# A Helical Minibinder on Mannose-6-Phosphate Isomerase

The target is a bacterial mannose-6-phosphate isomerase, possibly a single domain of the enzyme. Its site combines an N-terminal stretch rich in nonpolar residues, an aromatic patch built from loops and strands, and a charged rim.

Target sequence: MIRWEAALPLPWPCGDLHRATCERSLLLPAGCHRIRSGERWSSVSESQNDKVNLAEKLQQFTECWSPRIVGELNGQHVKLAKLEGEFVWHHHEREDELFLVLQGHLSIHLRDRIVELDEGEFFIVPRGVEHKPVTEAETHVLLLEPTSTLNTGNVRNDRTVDVPRRL

Starting binder, 77 residues in four helices: QREEEERRRRNQEGKFFWGLNQMASGDPELQEALFNLMQQGLPPDEFRRRLREILEKRFDEENVESLLRMFDRVISQ

Modelled complex:
Amino acid sequence: MIRWEAALPLPWPCGDLHRATCERSLLLPAGCHRIRSGERWSSVSESQNDKVNLAEKLQQFTECWSPRIVGELNGQHVKLAKLEGEFVWHHHEREDELFLVLQGHLSIHLRDRIVELDEGEFFIVPRGVEHKPVTEAETHVLLLEPTSTLNTGNVRNDRTVDVPRRL
Amino acid sequence: QREEEERRRRNQEGKFFWGLNQMASGDPELQEALFNLMQQGLPPDEFRRRLREILEKRFDEENVESLLRMFDRVISQ
């Protein structure tokens, strides 16, 4: 049996099944169903909207390859991550992806060229374009990608389903 | 030291799951298939076989093999 430290978030398109039912009964955005399964925007909306200092957030974690959510807008998460080493070739069929370098250097390998990013630079990888992020030393990045992206976070010894930690 | 070995292990797991997340991004059917696979508590060999079957439908052999190598590093410790 495999023991996982990370898990997928629950598939809240169950919200479509339950949303239709809950919307008619009470409260589409409302209430307790947001607490139990579905509507993430509701339970966190009571956090005050304040500025985010990225350097302060980066000091709150040390793990590489373990993104942290620091904001959300228009159905996308603003994430911070620490990268070290070489990733795999991959692409995203339905979404573009932004990489912004906050500290260090990131090489985004494409099949036909390499995009080199220094601090303060970003690149948007278009959907369908294969790419491989590569770093030679620990590099800190900001990512902007849709909330439907499968992400991993810290997981206890059991197969606990988690989302990335918010800072 | 023990803490550094534990951190390296977590980074390897994180890299594998990040890889899964990047491959599945924007693809709800793949996301659901991977979630269901992870819930089954399969032995490593069966998990690997099922994972390959799921990924082969959407990605070429190079990408599938790269992710499976990451999985193999996770289970070899």
């Amino acid at each position: 049996m495999i023991r996982w430290e990370a898990a997928l978030p629950l598939p809240w398109p169950c919200g479509d099944l339950h949303r239709a039912t809950c919307e008619r009964s009470l409260l589409l955005p409302a209430g307790c169903h947001r607490i139990r399964s579905g509507e993430r925007w509701s339970s966190v909306s009571e956090s005050q909207n304040d500025k985010v200092n990225l350097a302060e957030k980066l000091q709150q974690f040390t793990e590489c390859w373990s993104p942290r959510i620091v904001g959300e807008l228009n159905g996308q998460h603003v994430k911070l991550a620490k990268l070290e080493g070489e990733f795999v070739w991959h692409h995203h069929e339905r979404e573009d992806e932004l990489f912004l370098v906050l500290q260090g250097h990131l090489s985004i390998h494409l099949r036909d060229r390499i995009v080199e990013l220094d601090e303060g630079e970003f690149f948007i990888v278009p959907r369908g374009v294969e790419h491989k992020p590569v770093t030679e030393a620990e590099t800190h990045v900001l990512l902007l990608e849709p909330t439907s992206t499968l992400n991993t976070g810290n997981v206890r010894n059991d197969r606990t389903v988690d989302v990335p930690r918010r800072l | 030291q023990r803490e550094e070995e534990e951190r390296r292990r977590r980074n390897q797991e994180g890299k594998f799951f990040w890889g899964l997340n990047q491959m599945a991004s924007g693809d709800p059917e793949l996301q659901e298939a991977l979630f269901n696979l992870m819930q089954q508590g399969l032995p490593p060999d069966e998990f690997r076989r099922r994972l390959r079957e799921i990924l082969e439908k959407r990605f070429d052999e190079e990408n599938v093999e790269s992710l499976l190598r990451m999985f193999d590093r996770v289970i070899s410790q």

All structures and binding changes described here are computational predictions, not observations.

At the outset, binder W18 in helix 1 lies against target W65, P67, A81, L83, F87 and L143. Helices 2 and 3 meet the target's N-terminal stretch, while helix 4 reaches target V88, W89 and R111. Each mutant carries changes to the binder and is compared with the reference, the best design up to that point.

## The N-terminal stretch and its surroundings

F17→V shrinks a helix 1 side chain that has no consistent partner on the target. Under this change, predicted affinity holds about steady, and the reference stays. The binder repositions, with V17 against target A6 and binder E13 meeting target W4 and the backbone of E5 and A6. These added contacts bring no evident advantage.

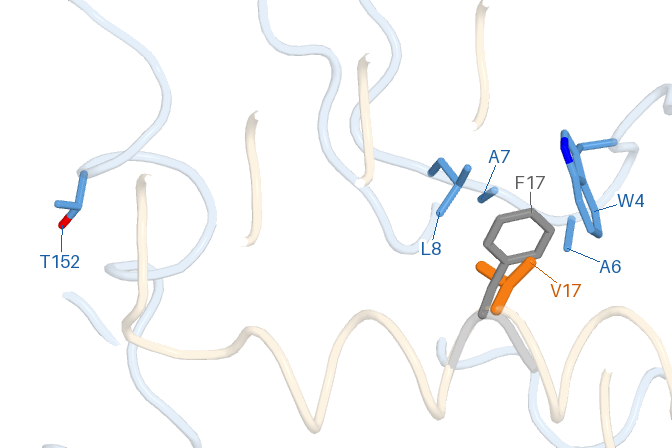
F17→V near target W4, A6 and L8, with the old side chain gray, the new one orange and target residues blue. In every panel, a dashed line is a polar contact in that particular model; the description keeps to bonds found in a majority of the models.

In R7→S + F35→L + F47→I + S66→T, the original R7 grazes target T62, F35 rests on target L10 and P11, F47 on target W4, and S66 on target V88. This mutant's predicted affinity comes out far behind the reference's. It cannot be placed reliably on the target. Trimming two aromatic contacts may be responsible, though no change is tested alone.

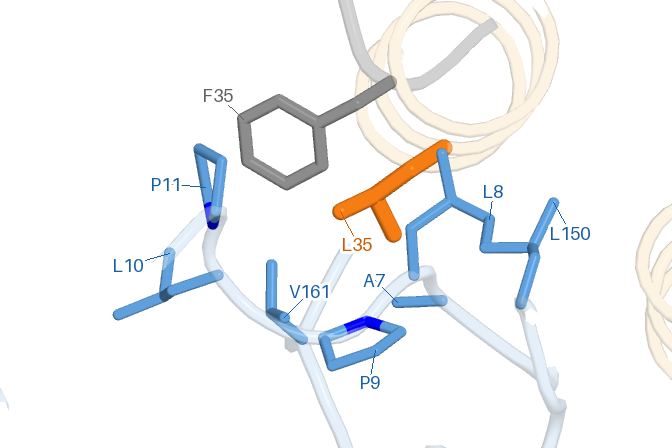
F35→L, overlaid on the reference pose, near target P9, L10 and P11.

The next mutant is F17→Y + L20→F + D60→N + F71→L. Binder F17 and L20 lack regular partners, D60 sits near the like-charged target E130, and F71 touches target W4. Once these changes are introduced, the modelled interaction persists roughly unaltered, so they are not kept. In a shifted pose, N60 hydrogen-bonds to target E130, while Y17, F20 and L71 make no lasting contact and binder F35 leaves target L10. Relief of repulsion may offset the lost packing.

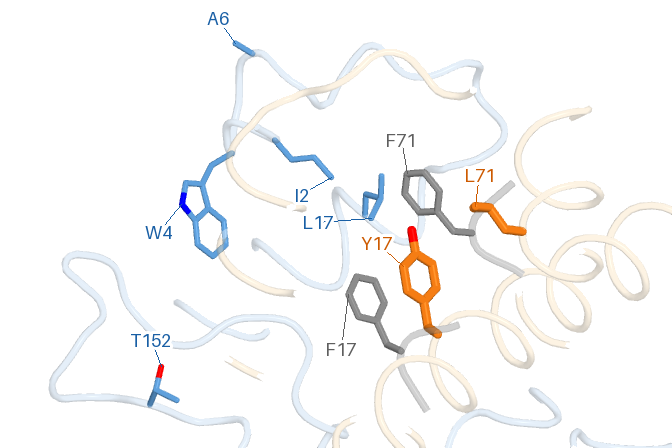
F17→Y and F71→L near target I2, W4 and A6.

N21→Q lengthens a helix 1 amide that has no stable contact. After this change, the binder is predicted to bind tighter, and the mutant becomes the reference. Q21 only brushes target T149, and as the binder resettles, its F71 loses target W4. The contacts do not explain the gain, although glutamine generally suits a helix better than asparagine.

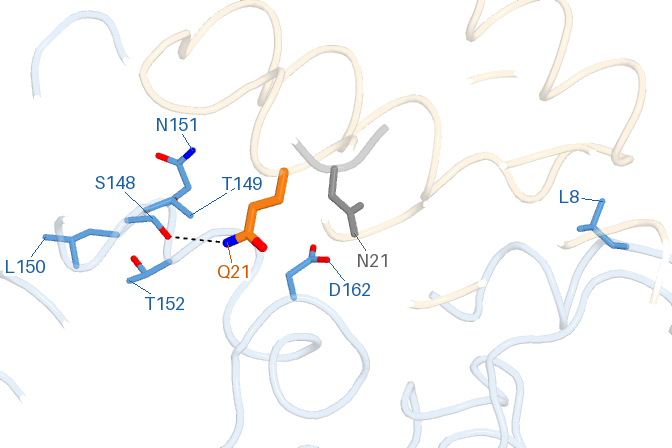
N21→Q near target L8, T149 and L150.

## Helix 1 and the aromatic patch

Q22→P replaces a helix 1 residue that lies against target F87 and H90 and hydrogen-bonds to target H92. Here the change sharply lowers predicted binding and is discarded. No dependable complex emerges. Proline lacks the amide hydrogen needed for helical hydrogen bonding, so it probably distorts the backbone where it meets the target.

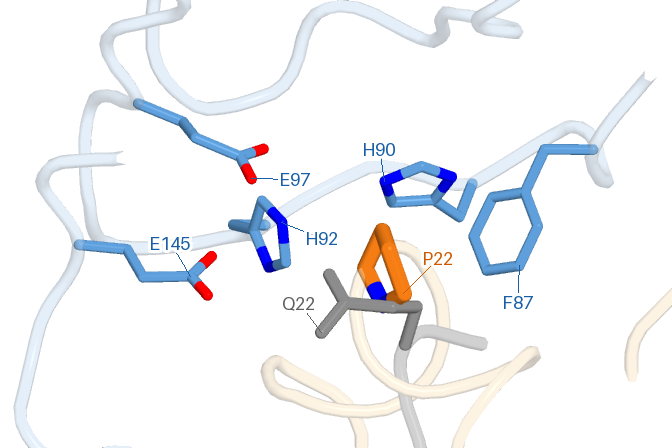
Q22→P, overlaid on the reference pose, near target F87, H90 and H92.

E13→D + K15→A + F35→N + L67→A spans three helices. In the reference, binder E13 is unengaged, K15 touches target W65 and hydrogen-bonds to the target E86 backbone, and F35 and L67 skim target N154 and V88, respectively. Under these changes, computed affinity goes down, and the reference stands.

A15 keeps the tryptophan contact but cannot make the hydrogen bond, while D13 and N35 find no partner. The pose moves, bringing new hydrogen bonds to target T149 and R111 but breaking binder R10's salt bridge to target E63 and binder N63's bond to the target W89 backbone. The lost polar links may outweigh the new ones.

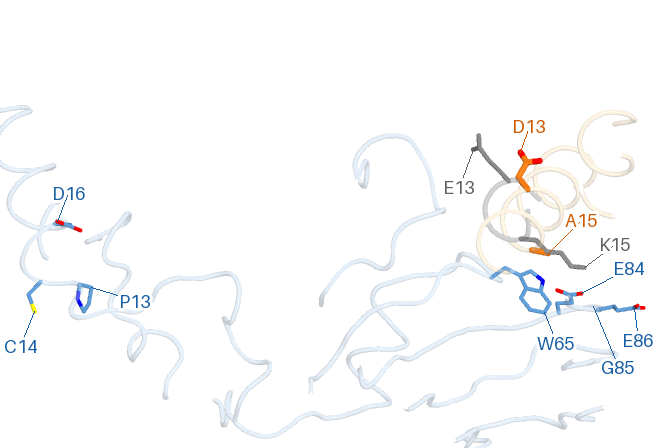
K15→A and E13→D near target W65, E84 and E86.

F17→P + G41→Q alters a helix 1 residue in faint contact with target W12 and a loop glycine with no settled partner. The pair's predicted affinity comes out far behind that of the reference, and its placement is uncertain. Since valine and tyrosine appear tolerated at 17, a proline-disrupted helix is the likelier cause, but the loop may also need glycine's flexibility.

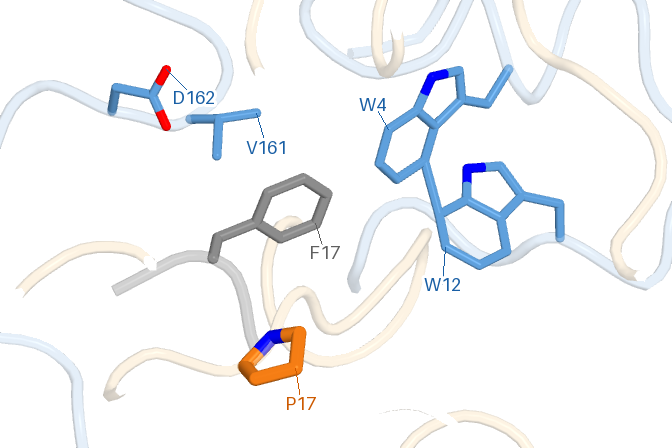
F17→P, overlaid on the reference pose, near target W4 and W12.

## Polar contacts at the rim and along helix 1

E62→G removes a helix 4 carboxylate that lightly touches target W89 and R111. Once glycine is introduced, the predicted interaction weakens, and the glutamate is retained. G62 has no partner, and the binder shifts, gaining contacts with target I2 and V88 but losing its salt bridge to target E63 and hydrogen bond to target H92. The acid probably complements the nearby arginine, and glycine may also loosen the helix.

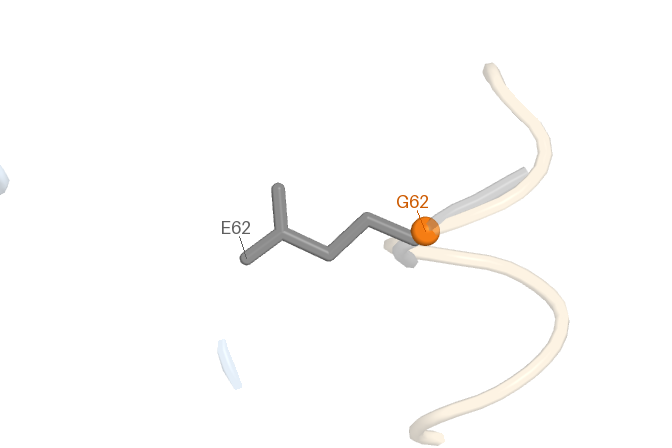
E62→G, with the earlier binder overlaid on the new pose and no target residue near enough to draw.

K15→Q + Q22→A acts on helix 1, where K15 meets target W65 and the E86 backbone, and Q22 meets target F87, H90 and H92. After these changes, the binder is expected to bind tighter, and both enter the reference.

Q15 preserves both of lysine's contacts without the charge. A22 gives up the hydrogen bond to target H92 but still touches the other two rings. In the adjusted pose, binder F47, L67 and F71 gain contacts with target I2, V88 and W4, respectively. The pair may allow closer seating, though this mutant cannot divide the credit.

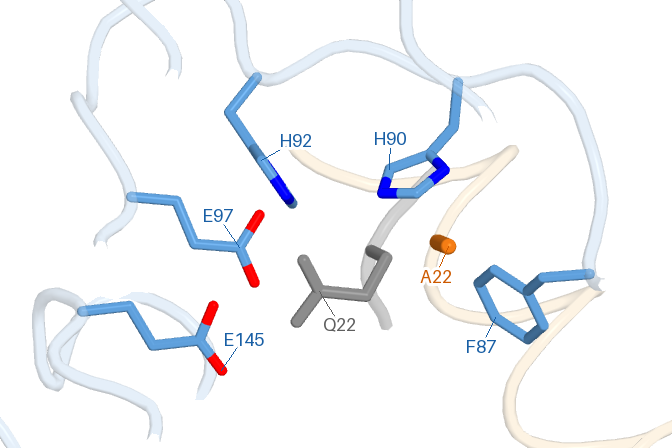
Q22→A near target F87, H90 and H92.

N11→S shortens a helix 1 residue that touches target E63 and C64 and hydrogen-bonds to the C64 backbone. Here the change raises predicted binding and is carried forward. S11 keeps both interactions with target C64, although binder S25 loses its bond to target H92. A compact hydroxyl may make the same backbone bond with less crowding.

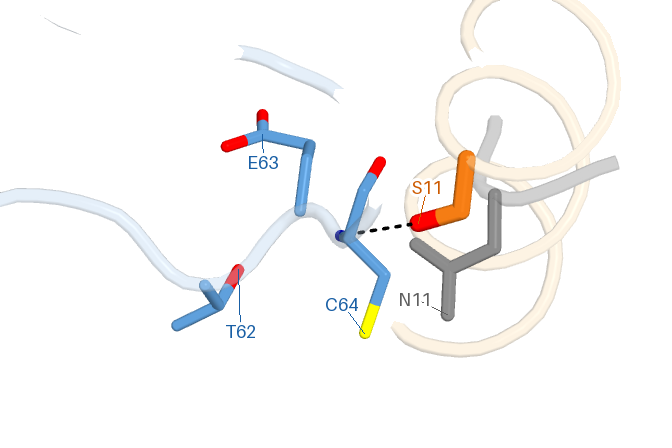
N11→S near target T62, E63 and C64.

## Around target W4, V88 and W89

In F17→L + L34→F + M38→L + S66→I, the outgoing F17, L34 and M38 rest on target L8, W12 and P11, respectively, while S66 just reaches target V88. Under the four changes, modelled affinity goes up, and all join the reference.

Binder L17 now lies against target W4, L38 against target W4 and L8, and I66 against target E86 and V88. F34 has no persistent contact. Binder E13 also engages target W4 and E5. Branched hydrocarbons plausibly cover these surfaces better, but their individual contributions are unresolved.

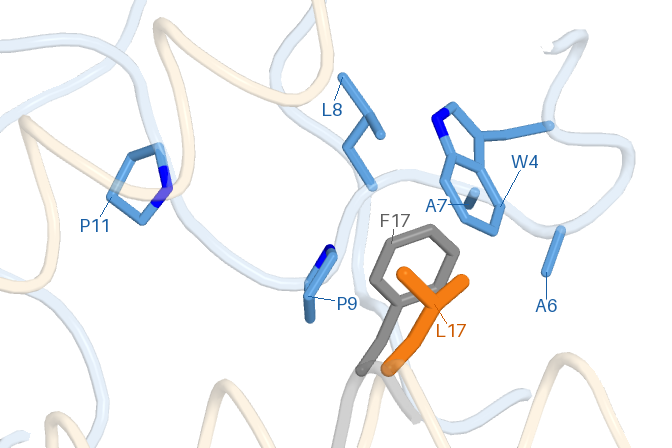
F17→L near target W4, A6 and L8.

R7→K + S11→Q + E62→Y + N63→V alters two polar clusters. Binder R7 and S11 hydrogen-bond to the backbone of target T62 and C64. Binder E62 and N63 both hydrogen-bond to target W89, and E62 forms salt bridges with target R111 and K132. Set against the reference, this mutant's computed affinity comes out far behind, with no trustworthy binding geometry. Tyrosine lacks the charge and valine the hydrogen-bonding group, so several links probably fail together.

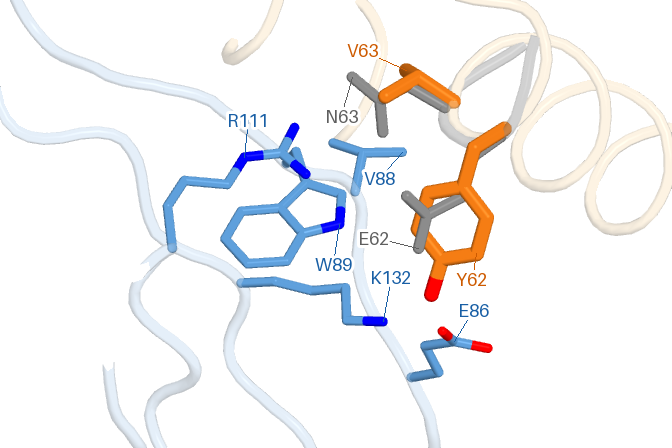
E62→Y and N63→V, overlaid on the reference pose, near target W89, R111 and K132.

S25→D + E32→S + F47→Y + D60→Q involves two loop residues: S25, again hydrogen-bonded to target H92, and D60, now salt-bridged to target R111. Binder F47 covers target I2 and W4, and E32 is free. Once these changes are introduced, the predicted interaction weakens greatly, and they are dropped. The model finds no convincing arrangement. Neutralizing the salt bridge or adding a hydroxyl to a nonpolar contact could each contribute.

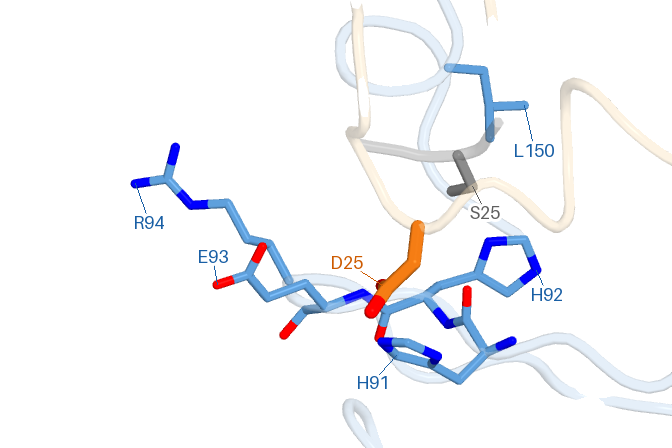
S25→D, overlaid on the reference pose, near target H92, E93 and R94.

In L17→Y + P43→L + I66→S + V74→K, binder L17 lies on target W4, P43 on target M1, and I66 on target E86 and V88, while V74 grazes target W4. After these changes, the binder is predicted to bind more loosely, leaving the reference in place.

The pose shifts: Y17 moves to target L10, and binder E13 and K74 have no hold on target W4. L43 still meets target M1, but S66 makes only glancing contacts. Reduced nonpolar coverage of target W4 and V88 is a plausible cause.

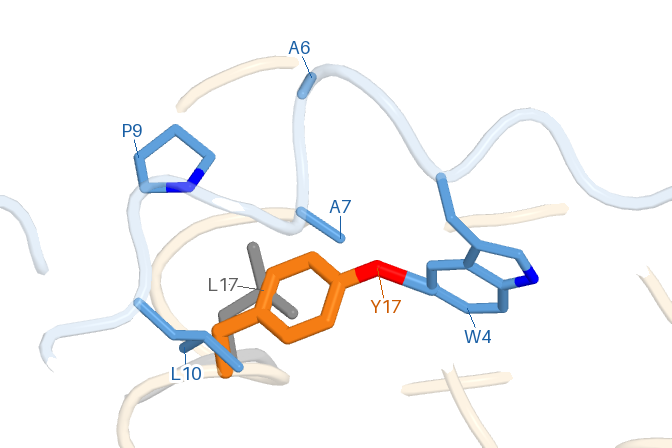
L17→Y near target W4, P9 and L10.

## Helix 2 and the histidine loop

L38→E + Q39→H changes neighbors in helix 2. L38 sits against target W4 and L8, and Q39 brushes target L8 and R159. Here the pair lowers predicted binding severely and is set aside. The complex cannot be modelled with confidence. Burying a carboxylate among nonpolar residues is the likely cost, though the histidine may share the blame.

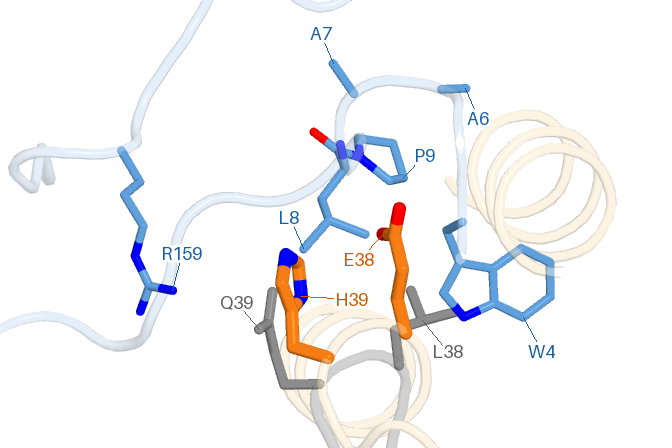
L38→E and Q39→H, overlaid on the reference pose, near target W4, L8 and R159.

A22→Q restores the original residue where alanine touches target F87 and H90. Under this change, predicted affinity goes down, so alanine stays. Q22 keeps both contacts and regains its hydrogen bond to target H92, yet that does not compensate. Tested alone, position 22 favors alanine, perhaps because a small side chain fits these rings better or costs less to remove from water.

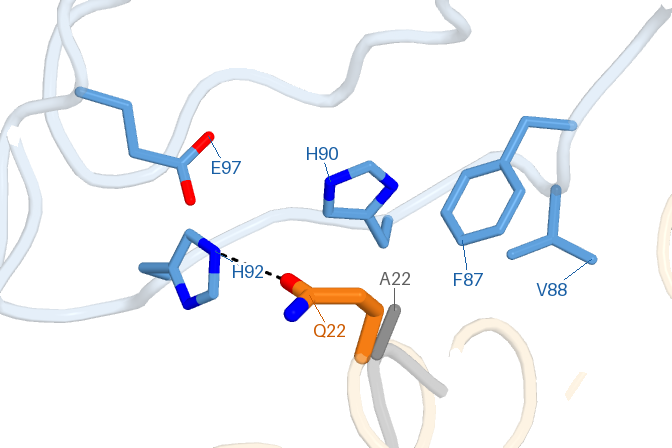
A22→Q near target F87, H90 and H92.

## What the site favors

The best design carries N11→S + K15→Q + F17→L + N21→Q + Q22→A + L34→F + M38→L + S66→I. It is predicted to bind far better than the starting binder, and its interface is modelled with confidence.

Final binder: QREEEERRRRSQEGQFLWGLQAMASGDPELQEAFFNLLQQGLPPDEFRRRLREILEKRFDEENVEILLRMFDRVISQ

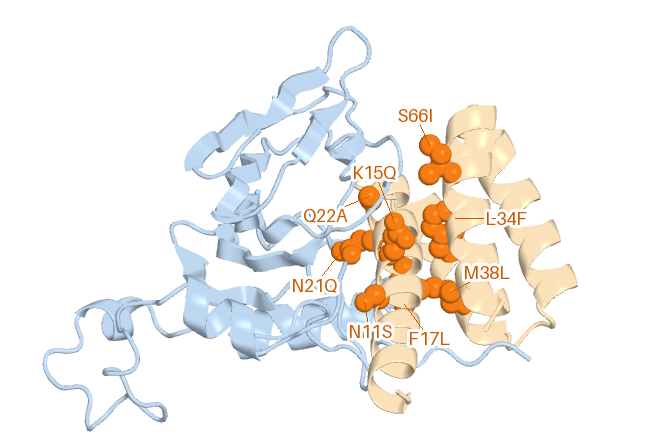
The final complex, with the target pale blue, the binder pale orange and side chains that differ from the start as orange spheres.

The predictions favor broad nonpolar coverage. Binder W18, never varied, occupies the patch around target W65 and F87. Binder L17, L38, F47 and F71 surround target W4, F35 covers target L10 through P13, and I66, L67 and M70 gather at target V88. Support for these residues comes from modelled contacts and combined changes.

Single changes give clearer evidence. On the binder, they favor serine at 11 for bonding to the target backbone, glutamine at 21, which ends up against target P9 and L10, alanine at 22, and glutamate at 62 facing target R111 and K132. Binder R7, Q15, D60 and N63 supply further polar links that appear worth preserving.

The predictions argue against proline within helix 1, charge in the nonpolar cluster around target W4, and removal of the acids facing the target's basic rim. An extra hydrogen bond or contact does not by itself improve predicted binding, because the side chain making it must also suit the space.